Shaping an antibody against YojE

On YojE, a protein from Bacillales, this antibody Fv covers a patch of helices and neighbouring loops that mixes hydrophobic, polar and charged side chains.

Target sequence: MTENDTSEELLQAYLNIWNNRSVQHEHQQGKKGILSELVRRELLDENAHPRVRKSVYEKFYYSMKRLAESDLSSDKIHALTTVYLSEMEQLT

Starting antibody: VH: QVQLVQSGAEVKKPGASVKVSCKASGYTFTDQYMNWVRQATGQGLEWMGWIYPEEDLTGYAQKFQGRVTMTRNTSISTAYMELSSLRSEDTAVYYCARNMPIPFSHALDYWGQGTTVTVSS VL: QSVLTQPPSVSAAPGQKVTISCSGSSSNIGSKGVSWYQQLPGTAPKLLIYDNFLRPSGIPDRFSGSKSGTSATLGITGLQTGDEADYYCGTLDSSEDWHWVFGGGTKLTVL

Predicted complex (target, then binder):
């Protein structure tokens, strides 16, 4: 699942980890751009108050644990891991 | 099923304190921020503060600094909001609301049923 | 006085569409994700939209959200009488050390 034409399935798989339904309409970034943005925000711990934010390395560890414990197929887990690694390379 | 169940209605005199509880179930209580939001009759929503139960860490709106204390008891998955030096203007419904358990949003996805606090002489 | 500005009321007939605006600033809507809440009379608020345009499970697709600059919009199509409620926008404000700010609310009447 490393090809752009499967990006919609991968975005939906990511959102399903969080019990989300869908993106509402066309987005400027497209589906792949949305997934990268969401993964980046997760790794940066943007949902947490600045005083308690975890490092990108801690967030990556917890993200990999979450993927390993998920109900996703092995193909989707592998593809999402690749996205996380790509974002980590950009952030470190 | 995520559920936030709050303590019952309170009637207080000016100058007293009130402590509202919020018992969480259906998720890991220590993983999510809990917020307190109040609403006076016919008025909008007013954020009071948050508590992060994992670390017993809090942040309060400036308006309530010095009068509000947010605490928790993790063994019973319960958050508390105590408001002191009550005035008639504190008459409102008080809600607890948790942060969504997703990394890219801070939205409040589950709310307690509300606790009516009436401050009258 | 709300930090975010919403119209106090809007109305439309069943089956029609309405939009509800929410105006803020660069320190809140301009930099943070917007969420929308429905409050039916006598009940707690319910999350409709998060992160500007995403819907949680169970929210029908006739509810939509968008953001442009420092303004956000909630759209509701196929209006039903059960949609009569107060609607609030909310987000964080970065100028106040991670404070929540809400709009003053908009009363929707379905005529």
């Amino acid at each position: 699942m490393t090809e752009n034409d499967t990006s919609e399935e991968l975005l939906q798989a990511y959102l399903n980890i969080w019990n989300n339904r869908s993106v509402q309409h066309e987005h400027q970034q497209g589906k792949k751009g949305i997934l990268s943005e969401l993964v980046r925000r997760e790794l940066l711990d943007e949902n947490a108050h600045p005083r308690v934010r975890k490092s990108v390395y801690e967030k990556f560890y917890y993200s990999m644990k979450r993927l390993a414990e998920s109900d996703l197929s092995s193909d989707k887990i592998h593809a999402l891991t690749t996205v996380y690694l790509s974002e980590m390379e950009q952030l470190t | 099923q995520v559920q936030l169940v709050q303590s019952g209605a309170e009637v207080k005199k000016p100058g007293a304190s009130v402590k509202v509880s919020c018992k969480a179930s259906g998720y890991t209580f220590t993983d999510q921020y809990m917020n307190w939001v109040r609403q006076a009759t016919g008025q909008g929503l007013e954020w009071m503060g948050w508590i992060y139960p994992e670390e017993d860490l809090t942040g309060y709106a400036q308006k309530f600094q010095g009068r509000v204390t947010m605490t928790r008891n993790t063994s019973i998955s319960t958050a508390y909001m105590e408001l002191s030096s009550l005035r008639s203007e504190d008459t409102a419904v008080y809600y607890c609301a948790r942060n969504m358990p997703i990394p890219f949003s801070h939205a409040l996805d589950y709310w307690g049923q509300g606790t009516t606090v009436t401050v009258s002489s | 006085q709300s930090v975010l500005t919403q119209p106090p009321s809007v109305s439309a007939a069943p089956g029609q569409k309405v939009t509800i605006s929410c105006s803020g600033s660069s320190s809140n809507i301009g930099s943070k994700g917007v969420s929308w809440y429905q409050q039916l009379p006598g009940t707690a608020p319910k999350l409709l939209i998060y992160d500007n345009f995403l819907r949680p499970s169970g929210i029908p697709d006739r509810f939509s959200g968008s953001k442009s600059g420092t303004s956000a919009t909630l759209g509701i199509t196929g209006l039903q009488t059960g949609d009569e409620a107060d609607y609030y926008c909310g987000t964080l404000d970065s100028s106040e050390d991670w404070h929540w700010v809400f709009g003053g609310g908009t009363k929707l009447t379905v005529l």

The structures and all effects on binding are a prediction model's presumably sensible guesses, not measurements. Antibody residues are marked VH or VL, unmarked residues belong to YojE, and numbering is sequential along each chain.

At the start, VH Phe104 in CDR-H3 rests against Tyr14, Leu15, Leu38 and Arg41, while VH Tyr33, VH Trp50 and VL Trp98 gather around His49. Each step mutates the working design, the best so far, and is compared with it.

Q: What do VH p.Tyr33Thr and VH p.Phe104Asp do?

A: The variant is expected to be a weaker binder. It cannot be placed reliably on YojE, so its contacts are unknown. It gives up rings at both His49 and the helical patch, where burying a charge is probably costly.

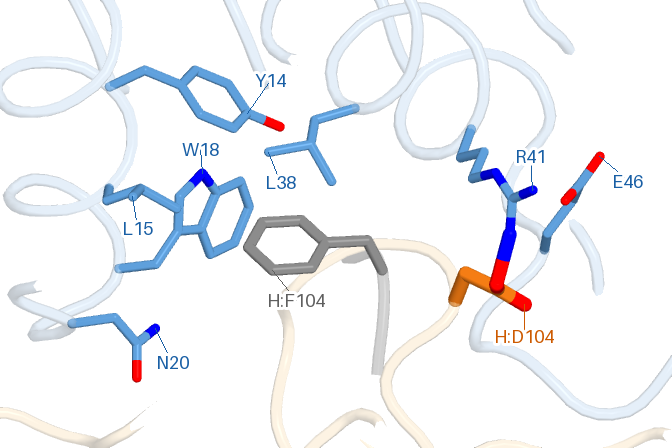
VH p.Phe104Asp near Tyr14, Leu15, Leu38 and Arg41, with the old side chain gray, the new one orange and target residues blue. In every panel, a dashed line is a polar contact in that particular model; a bond that most other predictions lack is treated as absent in the text.

Q: How about VH p.Pro101Asp in CDR-H3 with VL p.Phe53Ser in CDR-L2?

A: Predicted binding is about the same, and neither is kept. VH Asp101 hydrogen-bonds to Asn19 and forms a salt bridge with Arg21, where proline only grazed Trp18. The serine loses the ring's packing against Gln24 and His27, so gain and loss may cancel.

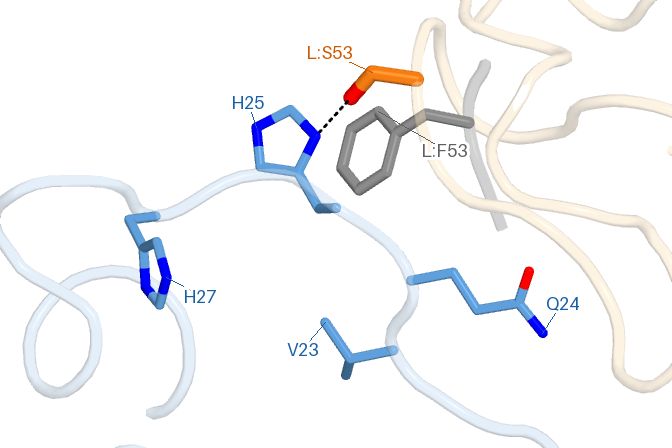
VL p.Phe53Ser beside Gln24, His25 and His27.

Q: What follows from VL p.Leu54Phe in CDR-L2 and VL p.Asp97Glu in CDR-L3?

A: This is expected to be a stronger binder and becomes the working design. VL Phe54 meets Leu15 and Leu38, whereas leucine lay against Val23. VL Glu97 retains the hydrogen bond to His49 and adds a salt bridge with Arg51. Longer reach may help at either position.

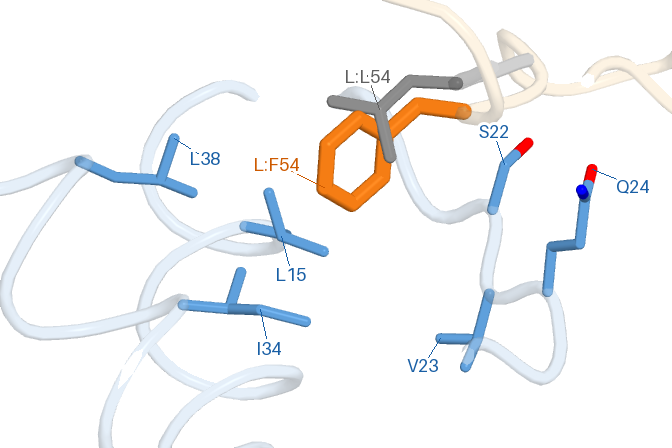
VL p.Leu54Phe among Leu15, Val23 and Leu38.

Q: And VH p.Ile102Val with VL p.Trp98Gly?

A: A weaker binder is expected, with no dependable pose. VH Ile102 had touched Trp18 and Asn20, and VL Trp98 had covered Glu46, Ala48, His49 and Pro50. Glycine removes that cover and may loosen CDR-L3.

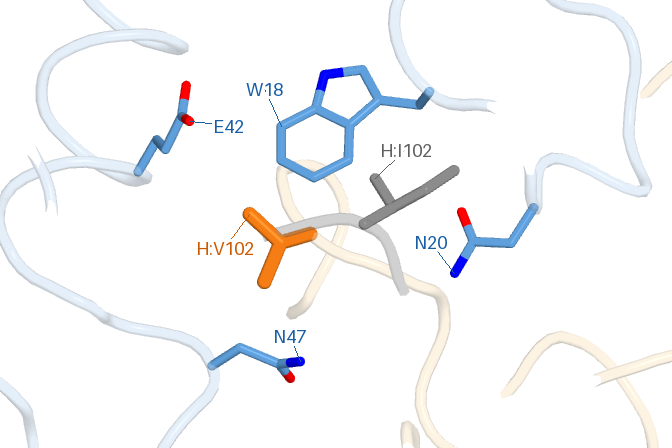
VH p.Ile102Val near Trp18, Asn20 and Asn47.

Q: What happens with VH p.Pro101Met, VH p.Pro103Ile and VL p.Phe54Ile?

A: The result is expected to be a much weaker binder, and its placement is uncertain. VH Pro103 had fitted against Trp18 and Glu42. Replacing both prolines may unsettle CDR-H3 just as the ring on Leu15 and Leu38 disappears.

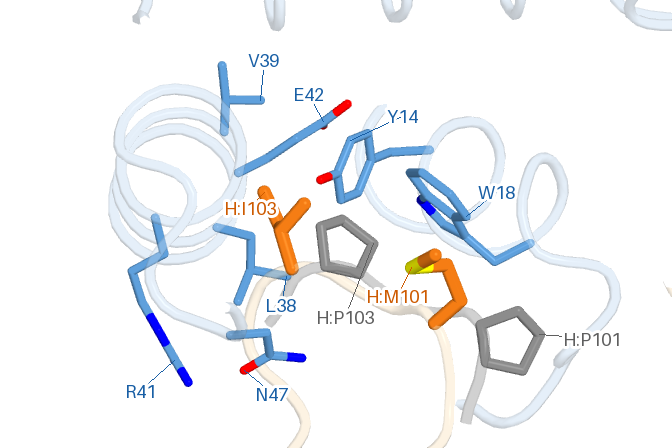
VH p.Pro103Ile and VH p.Pro101Met, overlaid on the earlier design's pose, near Trp18 and Glu42.

Q: What if VH p.Pro101Asp accompanies VL p.Leu92Arg and VL p.Trp98Leu?

A: Together they are expected to make a stronger binder, and all are kept. VH Asp101 again pairs with Arg21, VL Arg92 newly brushes Glu46 and Asn47, and VL Leu98 still covers Ala48 and His49. CDR-H2 gains packing on His49 and Val52, though the Arg51 salt bridge goes. No single mutation can claim the credit.

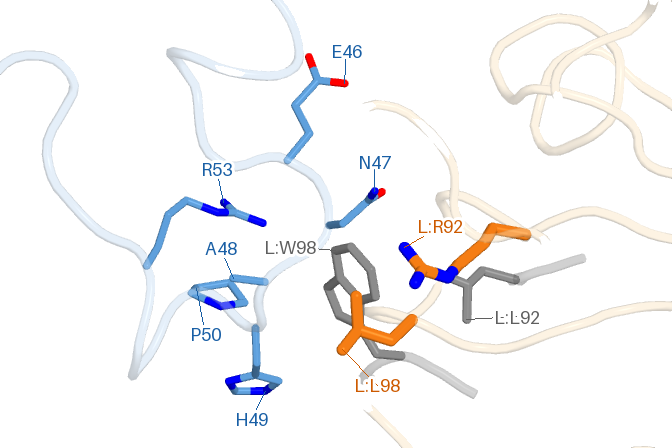
VL p.Trp98Leu and VL p.Leu92Arg along the target loop from Glu46 to Pro50.

Q: How do VL p.Tyr50Glu, in the framework, and VL p.Phe53Glu fare?

A: They are expected to give a weaker binder. VL Glu50 scarcely reaches Arg21, VL Glu53 lies against His27 where the ring had met Ile34, and VL Phe54 leaves Leu38. Charges seem a poor exchange for this hydrophobic packing.

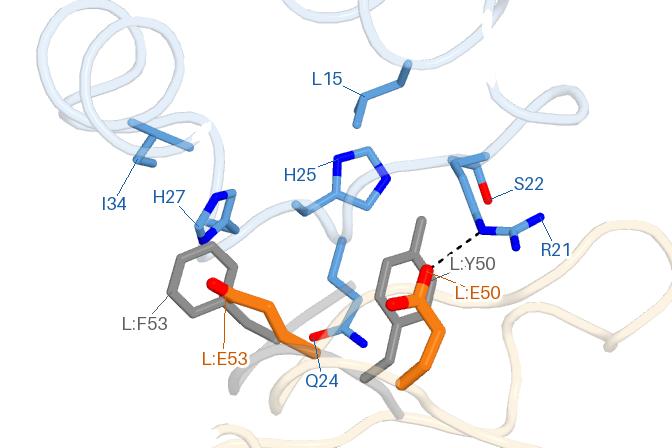
VL p.Phe53Glu and VL p.Tyr50Glu with Arg21, His27 and Ile34.

Q: What about VH p.Tyr52Asn in CDR-H2 with VH p.Phe104Met?

A: A much weaker binder is expected. Asparagine keeps little of tyrosine's contact with Val52, and methionine misses Leu15. A flexible chain may fill the helical patch less well than a flat ring.

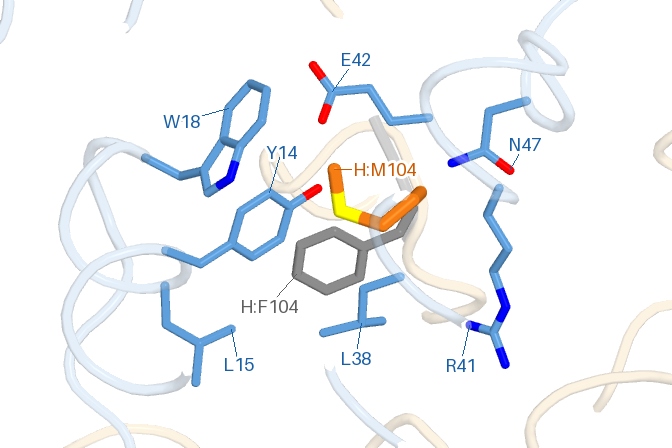
VH p.Phe104Met facing Tyr14, Leu15, Leu38 and Arg41.

Q: Where do VH p.His106Arg, VL p.Phe54Leu and VL p.Arg92Lys lead?

A: This variant is expected to be a far weaker binder. Both new basic residues only skim Asn47, much like their predecessors. The clearer change is that VL Leu54 loses the ring's contacts with Leu15, His25 and Leu38, while VH Phe104 slips off Tyr14.

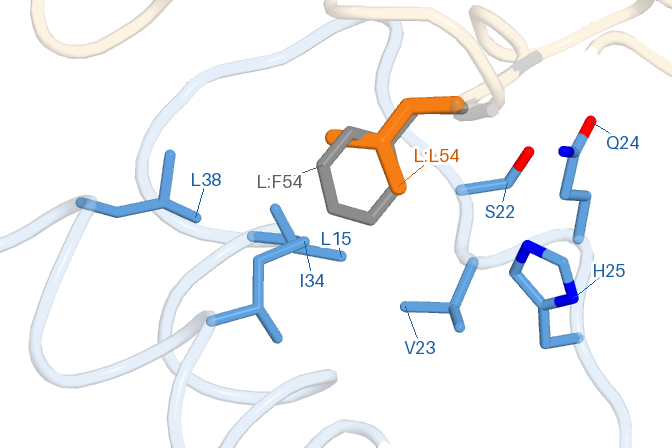
VL p.Phe54Leu near Leu15, His25, Ile34 and Leu38.

Q: What comes of VH p.His106Gln with VL p.Asp51Tyr in CDR-L2?

A: The pair is expected to yield a stronger binder and is carried forward. VL Tyr51 trades a salt bridge with Arg41 for hydrogen bonds to Glu37 and Arg41, plus packing against Leu38 and Arg41. A ring with a polar tip plausibly suits this mixed surface. VH Gln106 makes only glancing contacts.

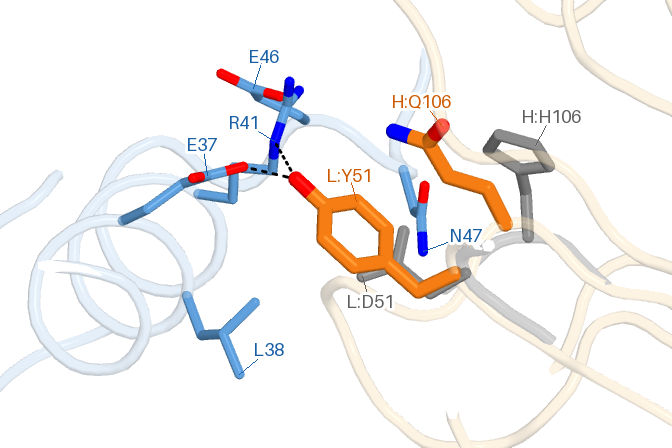
VL p.Asp51Tyr and VH p.His106Gln with Glu37, Leu38, Arg41 and Asn47.

Q: And VH p.Gln106Asp, VL p.Pro56Lys and VL p.Glu97Gln?

A: The expectation is a weaker binder. VH Asp106 gains a salt bridge with Arg41, but VL Gln97 loses one with Arg53, along with packing on Pro50. VL Lys56 finds no lasting partner. The new ion pair apparently cannot offset the other changes.

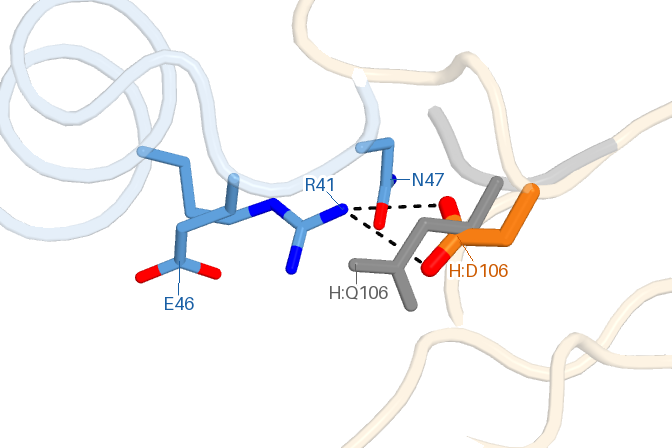
VH p.Gln106Asp beside Arg41, Glu46 and Asn47.

Q: What is the effect of VH p.Trp50Gln and VH p.Phe104Ile?

A: They are expected to produce a much weaker binder. Glutamine loses tryptophan's contact with His49, and isoleucine holds Leu38 and Arg41 but misses Tyr14 and Leu15. Both replacements may be too small to span these surfaces.

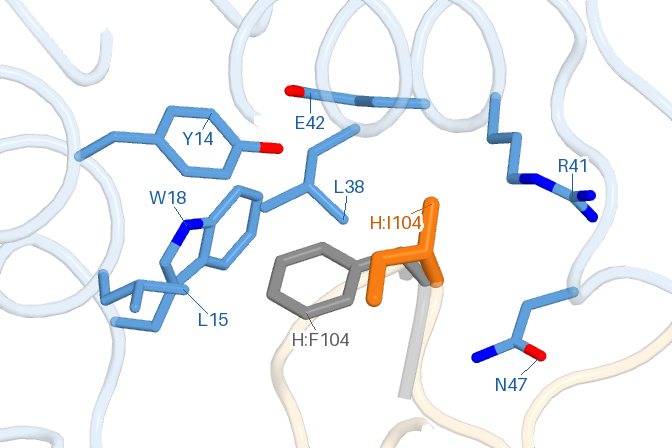
VH p.Phe104Ile among Tyr14, Leu15, Leu38 and Arg41.

Q: How does the design respond to VH p.Tyr33Val in CDR-H1 and VL p.Ser57Asp in CDR-L2?

A: It is expected to become a weaker binder. Valine cannot reproduce tyrosine's hydrogen bond to the His49 backbone. Aspartate loses serine's hydrogen bonds with the Asn20 and Arg21 backbones and forms no salt bridge in return.

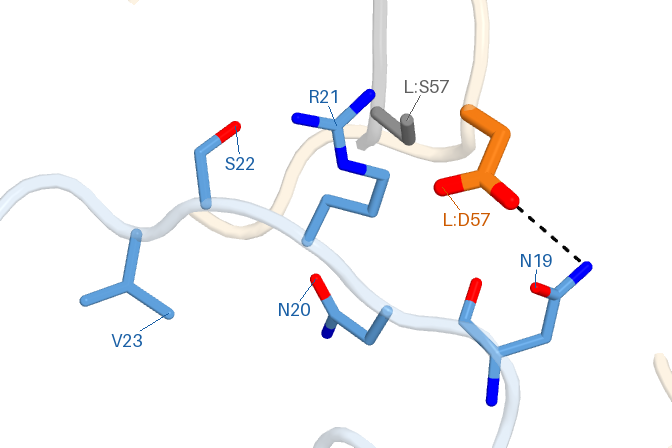
VL p.Ser57Asp next to Asn20, Arg21 and Ser22.

Q: What about VH p.Ile102Val paired with VL p.Tyr50Phe?

A: A stronger binder is expected, so both join the working design. VH Val102 stays on Trp18, and it, VH Ser105 and VH Gln106 gain hydrogen bonds with Asn47. Lacking the hydroxyl, VL Phe50 moves from Ser22 to hydrophobic Val23. This hints that glycine was the problem in the earlier step with VH Val102.

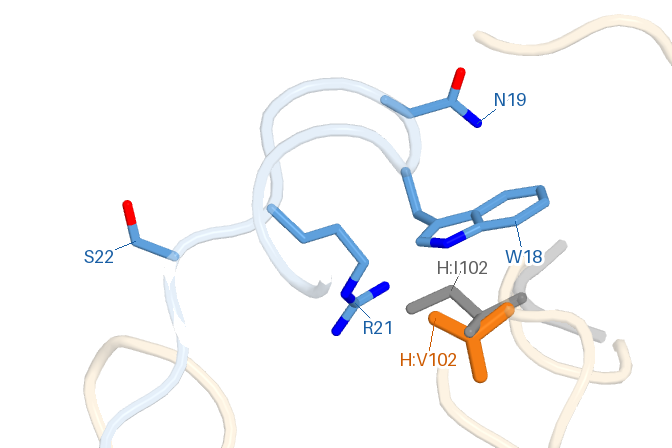
VH p.Ile102Val with Trp18, Asn19 and Arg21.

Q: What do VH p.Trp50Asn and VL p.Leu98His bring?

A: This combination is expected to be a weaker binder. Asparagine loses touch with His49, and histidine shifts from Ala48 and His49 to Pro50. VL Glu97 also drops its hydrogen bond to His49, so uncovering that residue is the likely cost.

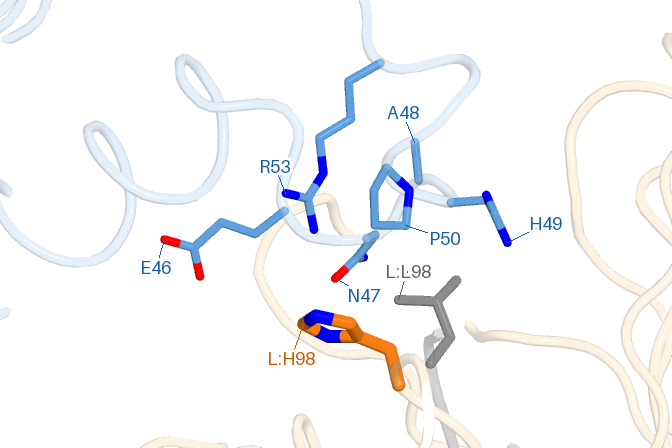
VL p.Leu98His near Ala48, His49 and Pro50.

Q: What if VL p.Tyr51Asp and VL p.Phe54Leu restore the starting residues?

A: The reversion is expected to be a weaker binder. Aspartate recovers the Arg41 salt bridge but gives up Glu37 and Leu38. Leucine keeps Leu15 and His25 but loses Leu11 and Leu38. The rings appear to cover the helices better.

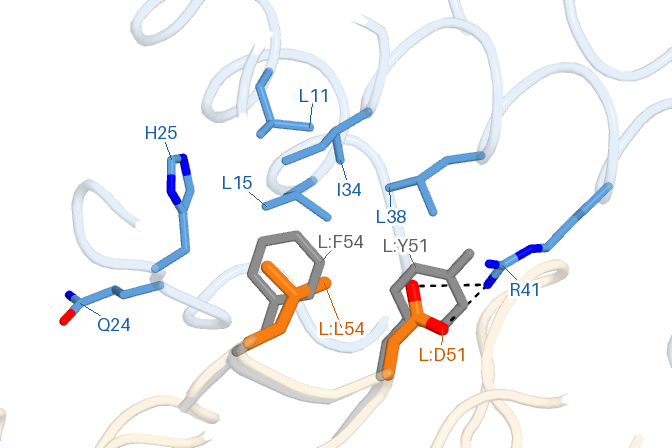
VL p.Phe54Leu and VL p.Tyr51Asp with Leu11, Leu15, Leu38 and Arg41.

Q: How do VH p.Tyr110Arg in CDR-H3 and VL p.Ser57Lys fare?

A: A comparable binder is expected, and the working design stays. Arginine, replacing a tyrosine with no stable contact, puts positive charge near Arg21, and lysine loses serine's backbone hydrogen bond with Ser22. These contacts do not explain the unchanged outcome.

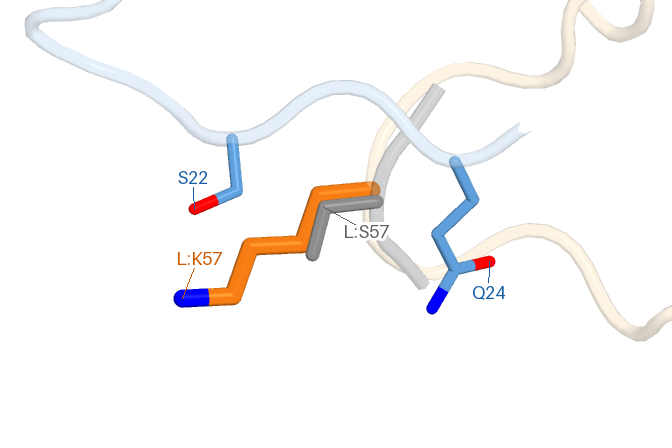
VL p.Ser57Lys beside Ser22 and Gln24.

The best design carries VH p.Pro101Asp, p.Ile102Val and p.His106Gln, with VL p.Tyr50Phe, p.Asp51Tyr, p.Leu54Phe, p.Leu92Arg, p.Asp97Glu and p.Trp98Leu. It is expected to be a much stronger binder than the start, and its interface is predicted with confidence.

Final antibody: VH: QVQLVQSGAEVKKPGASVKVSCKASGYTFTDQYMNWVRQATGQGLEWMGWIYPEEDLTGYAQKFQGRVTMTRNTSISTAYMELSSLRSEDTAVYYCARNMDVPFSQALDYWGQGTTVTVSS VL: QSVLTQPPSVSAAPGQKVTISCSGSSSNIGSKGVSWYQQLPGTAPKLLIFYNFFRPSGIPDRFSGSKSGTSATLGITGLQTGDEADYYCGTRDSSEELHWVFGGGTKLTVL

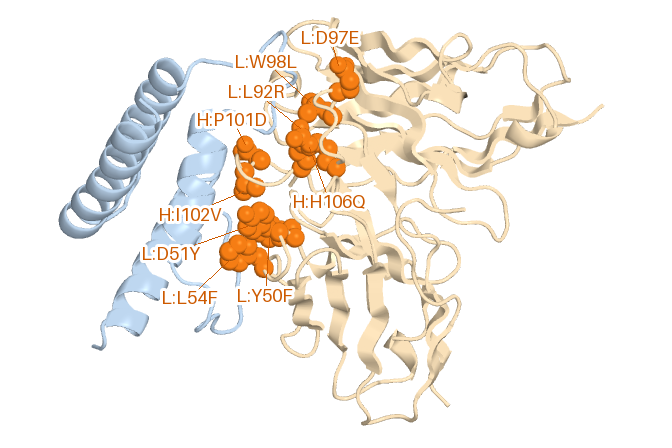
The final complex, with YojE pale blue, the antibody pale orange and side chains that differ from the start as orange spheres.

On YojE's helices, the predictions favor aromatic rings: VH Phe104 against Tyr14, Leu15, Leu38 and Arg41, VL Phe54 across Leu11, Leu15 and Leu38, and VL Tyr51 where Glu37 and Arg41 offer hydrogen bonds. Around His49 they favor VH Tyr33, VH Trp50, a hydrophobic VL Leu98 and a hydrogen-bonding VL Glu97. In CDR-H3, they favor compact VH Val102 and VH Pro103 on Trp18, backbone hydrogen bonds to Asn47, and an acidic VH Asp101 near Asn19 and Arg21.

The predictions argue against swapping the helix-facing rings for aliphatic or charged side chains, uncovering His49, or sacrificing broad packing for a salt bridge to Arg41. Because every step combines mutations, each preference at a single position remains an inference.